# Variants of a minibinder against citrate lyase acyl carrier protein

The target is the citrate lyase acyl carrier protein of *Serratia proteamaculans*.

Target sequence: MKIIREAMAGTLESSDVMVRIAPAEGPEHDLLIASSVEKQFGEAIRQTLLQVLQHYQVEPVQVMVDDKGALDCVLRARLETALMRACDNGQLPWGAPNENAE

Starting binder sequence: QNYDWFLDLVAQVASEASIVMSGFFKRFRAAFKEMLKHGASERRLANFMEDTLDTIGLKEDWKAAQ

Folding the sequences together gives this model.
């Protein structure tokens, strides 16, 4: 999956998260995390971002997260929506079976 | 404010999807249920529903049916 445009998903309401996606400038993912709830949640958020990016085999990408206390399932859903909007085919991989997808 | 139609739609799409894609639909449904359980605003719920419909390719069909 290659990221070819900027996109975002989510809201800044309580218990939600805003995820912004942009193409990377370099060879590594660039993850910027702001949590207004507590700083110690930043590592859990980073691990969730990395897990989703690895699951979809996303090429280097910039991810900006503005967390207002979102549950893990909400963060994953918002990230997946943003990825779908930003990727080169406009949809997450569905259709014919893929043995590496869930 | 009855969201059963949305949950049923997502479940139907998941049942028709390949086994590979079923986990994707389950995550969207799970997230929506947690938002309902925790009393999310109608605006936040509507935004999440529209984003989900957009992700699964049904946003235009939903808008036409409104």
């Amino acid at each position: 999956m290659k990221i070819i445009r900027e996109a975002m998903a989510g809201t800044l309401e309580s218990s939600d998260v805003m995820v912004r996606i942009a193409p990377a400038e370099g060879p590594e993912h660039d993850l910027l995390i702001a949590s207004s709830v507590e700083k110690q949640f930043g590592e859990a958020i980073r691990q969730t971002l990395l897990q989703v990016l690895q699951h979809y085999q996303v090429e280097p990408v910039q991810v900006m997260v503005d967390d207002k206390g979102a549950l893990d399932c909400v963060l994953r859903a918002r990230l997946e929506t943003a990825l779908m909007r930003a990727c080169d085919n406009g949809q997450l991989p569905w259709g014919a079976p893929n043995e590496n997808a869930e | 404010q009855n969201y059963d139609w949305f949950l049923d739609l997502v479940a139907q799409v998941a049942s028709e999807a390949s086994i590979v894609m079923s986990g994707f639909f389950k995550r969207f449904r799970a997230a929506f249920k947690e938002m309902l359980k925790h009393g999310a605003s109608e605006r936040r719920l509507a935004n999440f529903m529209e984003d989900t419909l957009d992700t699964i390719g049904l946003k235009e069909d939903w808008k036409a049916a409104q």

All structures and binding outcomes described here are computed predictions, and none comes from an experiment.

## M35F

The mutation M35F, in the binder's second helix, leaves predicted binding about the same, and the starting design remains the reference, the best design so far. An aromatic ring replaces a flexible hydrophobic chain, but neither design is placed reliably on the target, so their contacts cannot be compared.

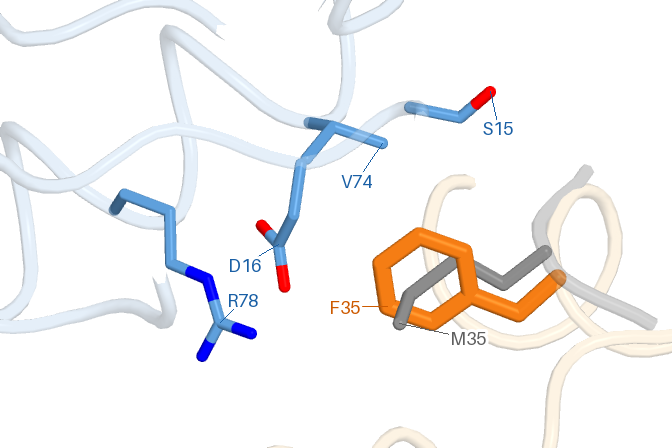
M35F near target S15, D16, V74 and R78, with the old side chain in gray, the new one in orange and target residues in blue. In every panel, a dashed line is a polar contact in that particular model; a bond that most other predictions lack is treated as absent in the text.

## S18Y

With S18Y, in the loop before the binder's second helix, predicted binding is weaker, and the variant is set aside. Tyrosine is much bulkier than serine, but the binding mode remains uncertain and no contact can be held responsible.

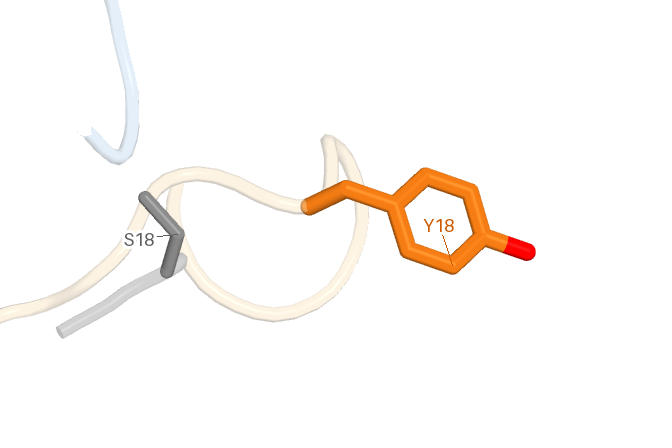
S18Y, with the old binder superimposed on the new pose and no target residue near enough to show.

## I19G and M21A

Together, I19G in the same loop and M21A in the second helix make predicted binding much stronger, and this variant becomes the reference. The binder now takes a defined position, with its A21 against target W94, while G19 makes no lasting contact. The small alanine may let the helix approach the tryptophan, and glycine may ease the preceding turn, but their contributions cannot be separated.

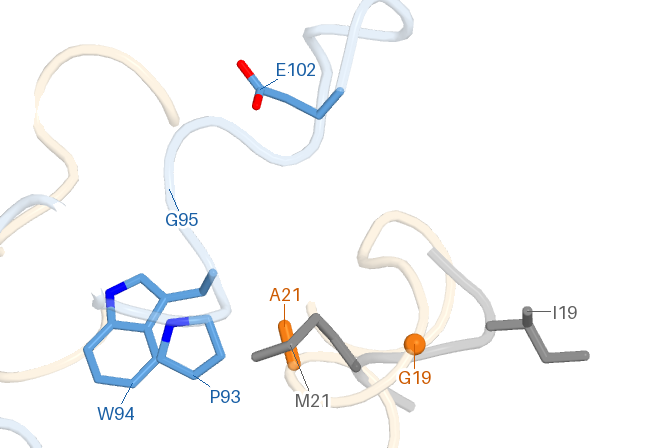
M21A and I19G with target P93, W94, G95 and E102.

## A21K and R27L

Predicted binding is much weaker when the second helix carries A21K and R27L, so neither is kept. In the reference, binder R27 forms a salt bridge with target E80 and a hydrogen bond with Y56. Leucine can form neither, and instead lies against target C73, R76, A77 and E80. Binder K21 trades alanine's packing against target W94 for contact with P93 and hydrogen bonds to the backbone of both residues.

The binder shifts, and its F24 and F25 also leave target W94. Either the lost polar bonds or the disturbed aromatic packing could account for the result.

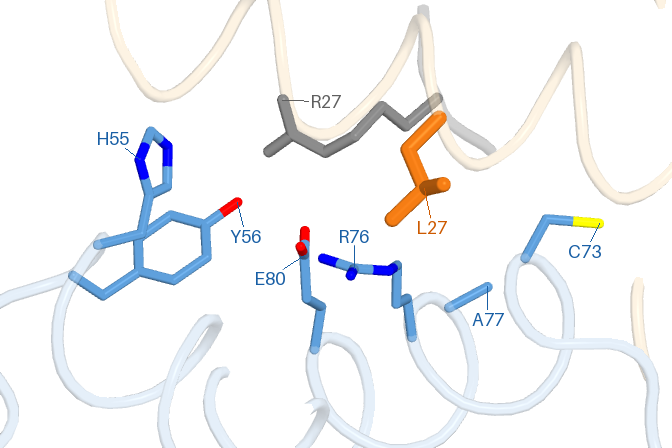
R27L among target H55, Y56, C73, R76, A77 and E80.

## R43Q and R44Y

The third-helix pair R43Q and R44Y also gives much weaker predicted binding, and the reference stands. Binder R43 ordinarily pairs with target E13, while R44 pairs with target D16 and hydrogen-bonds to the backbone of S15. Without the two arginines, the binder has no dependable placement. Positive charge opposite this acidic patch therefore appears to help anchor it, although the loss cannot be assigned to either mutation alone.

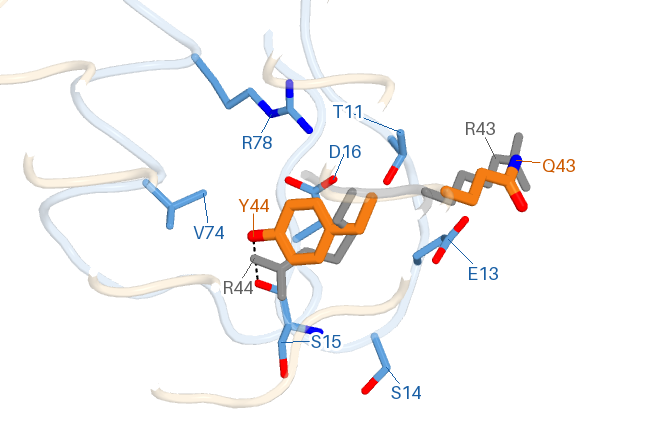
R44Y and R43Q facing target residues that include E13, S15 and D16.

## A31L

A31L, in the second helix, weakens predicted binding greatly and is discarded. Binder A31 rests against target C73, whereas the leucine variant finds no well-defined position. The helix probably runs too close to the target here to admit a larger, branched side chain.

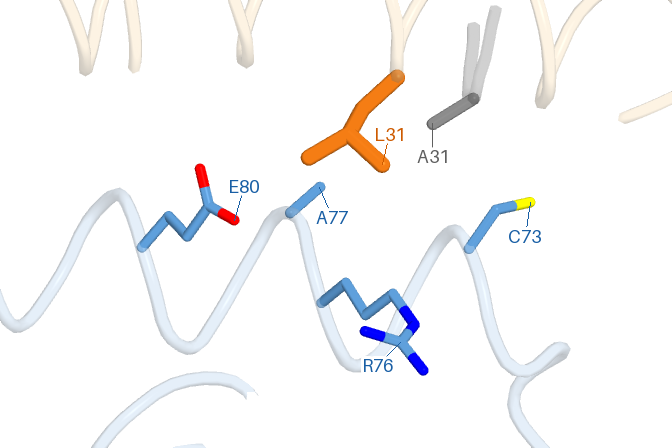
A31L beside target C73, R76, A77 and E80.

## M35A

One turn further along, M35A likewise makes predicted binding much weaker, so methionine stays. Binder M35 reaches target V74, and shortening it leaves the modelled complex uncertain. The position seems to need a hydrophobic side chain of some length. The neutral outcome of M35F is compatible with this, though it comes from a binder that had no settled placement.

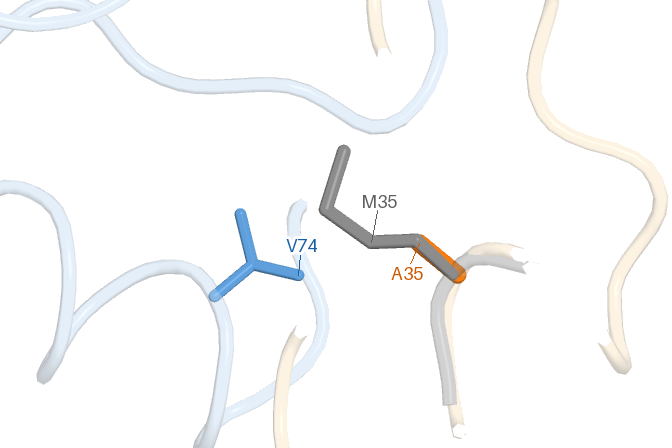
M35A opposite target V74.

## A65R

Near the end of the third helix, A65R probably weakens predicted binding, and it is not carried forward. Neither side chain touches the target consistently. Elsewhere, binder F24 loses target W94, while binder L58 gains it and W62 reaches target N89 and A96. These mixed changes offer no clear explanation.

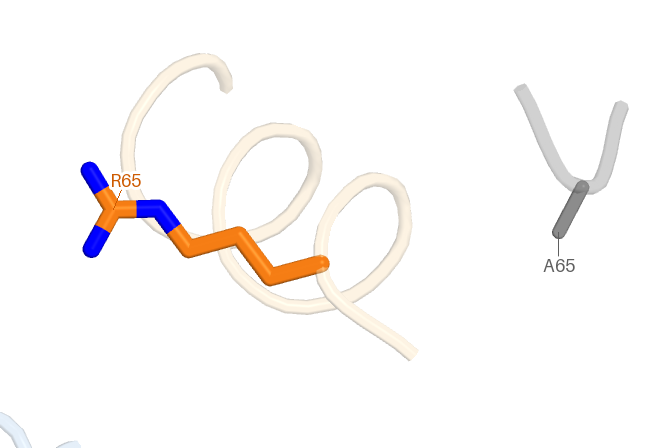
A65R, with the old binder overlaid on the new pose and no target residue within drawing range.

## L58M

Predicted binding is stronger with L58M, in the third helix, and this variant becomes the reference. Leucine has no persistent partner here, but methionine settles against target M84 and R85. Its longer, unbranched chain plausibly reaches a surface that leucine misses, while keeping the position hydrophobic.

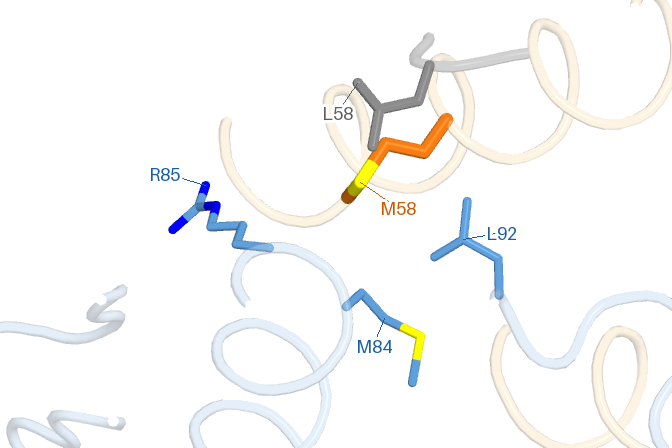
L58M near target M84, R85 and L92.

## I56V

The third-helix mutation I56V makes predicted binding much weaker and is dropped. Neither residue has a steady contact with the target, so the effect is presumably indirect: removing one methylene group may alter how the binder's helices fit together. Binder F24, M58 and W62 lose target E80, M84 and W94, respectively, and new contacts with target P93 and Y56 apparently do not compensate.

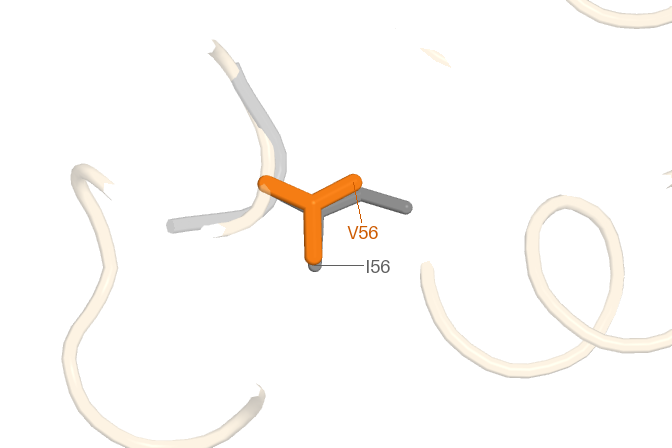
I56V, with no target residue close enough to appear.

## G23Q and N47S

Combining G23Q in the second helix with N47S in the third leaves predicted binding essentially unchanged, and the reference is retained. Binder Q23 only grazes target N100. At position 47, serine keeps asparagine's hydrogen bond to target R78 but gives up contact with T11. Meanwhile, binder V20 gains target E99 and N100, and binder F48 gains target R78. The two mutations may each be tolerated, or their effects may cancel.

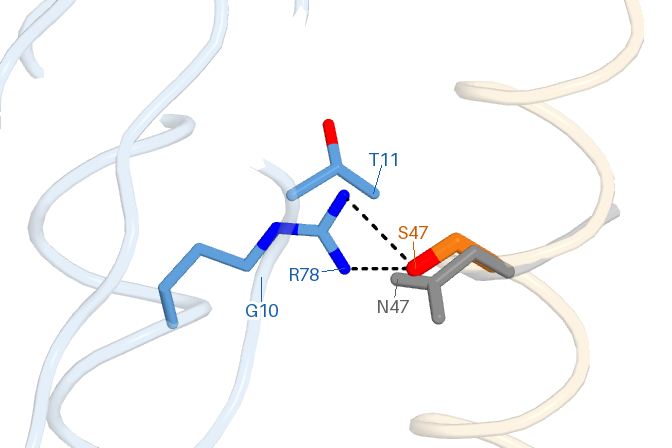
N47S with target G10, T11 and R78.

## H38M

With H38M, late in the second helix, predicted binding is much weaker, so histidine is kept. Its ring lies against target L71, which methionine scarcely reaches. Binder W62 also loses target G95, although binder V20 and A21 gain backbone hydrogen bonds to the target. A flat ring may suit L71 better than a flexible chain does, but the contacts only partly explain so large a loss.

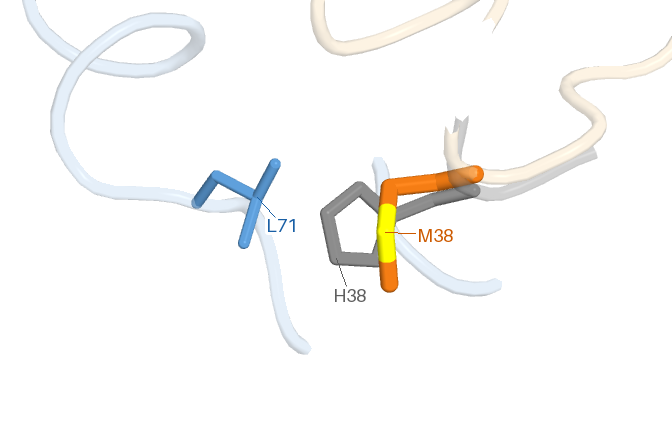
H38M next to target L71.

## F28Q

F28Q, in the middle of the second helix, strengthens predicted binding and joins the reference. Phenylalanine sits against target A77, E80 and T81, whereas glutamine hydrogen-bonds to T81 and to the backbone of A77. This partly polar stretch of target helix seems better matched by an amide. The slimmer side chain may also let its neighbours draw closer, since binder R27, F48 and D51 gain packing against target E80, R78 and R85, respectively.

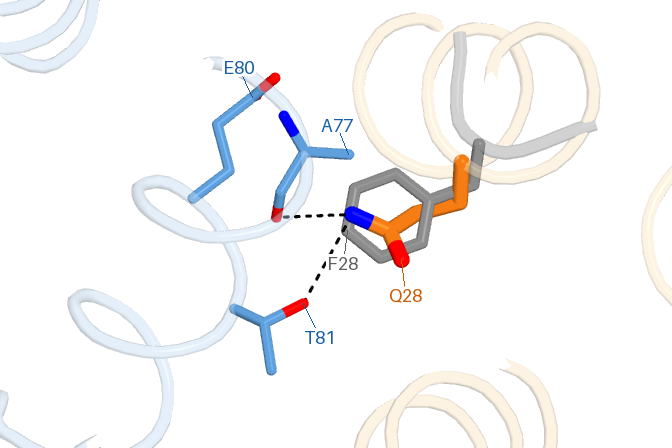
F28Q facing target A77, E80 and T81.

## D51M

Predicted binding hardly changes with D51M, in the third helix, and the reference keeps aspartate. Binder D51 forms salt bridges with target R78 and R85 and touches T81; methionine exchanges these for contact with target A9. Elsewhere, binder S22 gains a hydrogen bond to target E102, while binder V20 loses its backbone bond to target A101. The salt bridges may contribute little overall, or the new contacts may replace them.

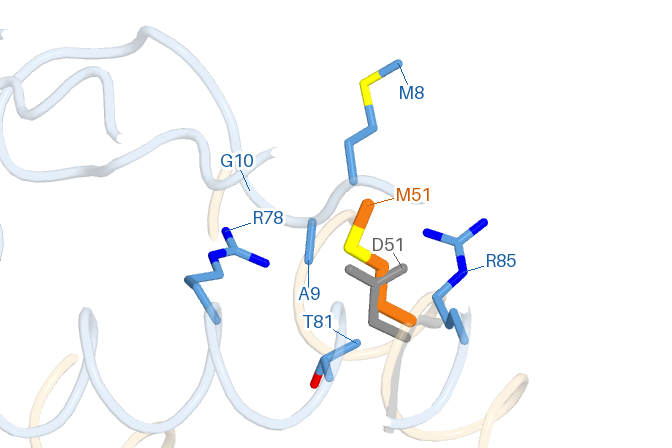
D51M among target residues including A9, R78, T81 and R85.

## R43H and D51Q

The third-helix mutations R43H and D51Q give about the same predicted binding as the reference, which stays in place. Binder H43 replaces the salt bridge to target E13 with a hydrogen bond and also touches T11. Binder Q51 meets target A9 and hydrogen-bonds to R78 and the backbone of G10. Hydrogen bonds thus seem able to stand in for charge pairs at both positions, at least while binder R44 is present.

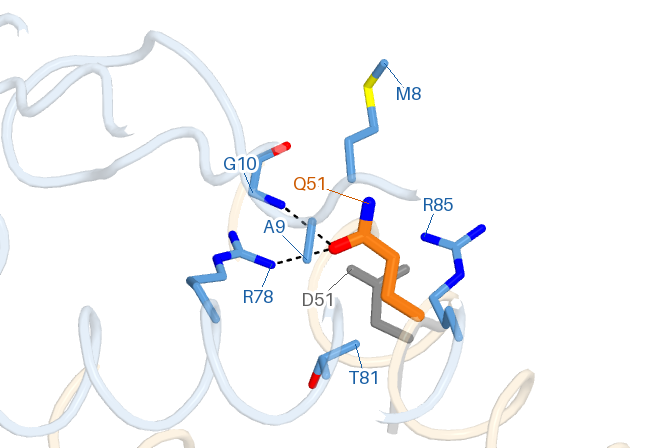
D51Q with target residues including A9, G10, R78 and R85.

## The design carrying I19G, M21A, F28Q and L58M

The best design of the series carries these four mutations. Its predicted binding is much stronger than that of the starting design, and its interface is modelled with confidence.

Final binder sequence: QNYDWFLDLVAQVASEASGVASGFFKRQRAAFKEMLKHGASERRLANFMEDTLDTIGMKEDWKAAQ

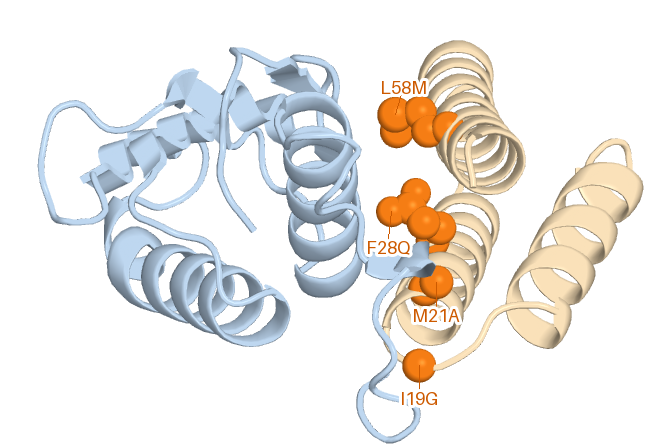
The whole final complex, with the target in pale blue, the binder in pale orange and the side chains that differ from the start as orange spheres.

Against this target, the predictions favor a binder that engages through its second and third helices. Around target W94, they favor a small A21 accompanied by aromatic F24, F25 and W62, with glycine at binder position 19, though G19 and A21 are supported only as a pair. Along the target's 71–85 segment, they favor closely matched binder side chains: the H38 ring at L71, a small A31 at C73, long hydrophobic M35 and M58 at V74 and M84, and the Q28 amide at A77 and T81.

Binder R27 and R44 supply positive charge opposite target E80 and D16, although the evidence for each comes from a double mutation. Binder positions 23, 43, 47 and 51 appear more tolerant. The predictions argue against adding bulk at binder position 31, shortening M35, exchanging H38 for methionine, combining A21K with R27L, or removing R43 and R44 together. They also favor keeping binder I56, which seems to support the interface without being part of it.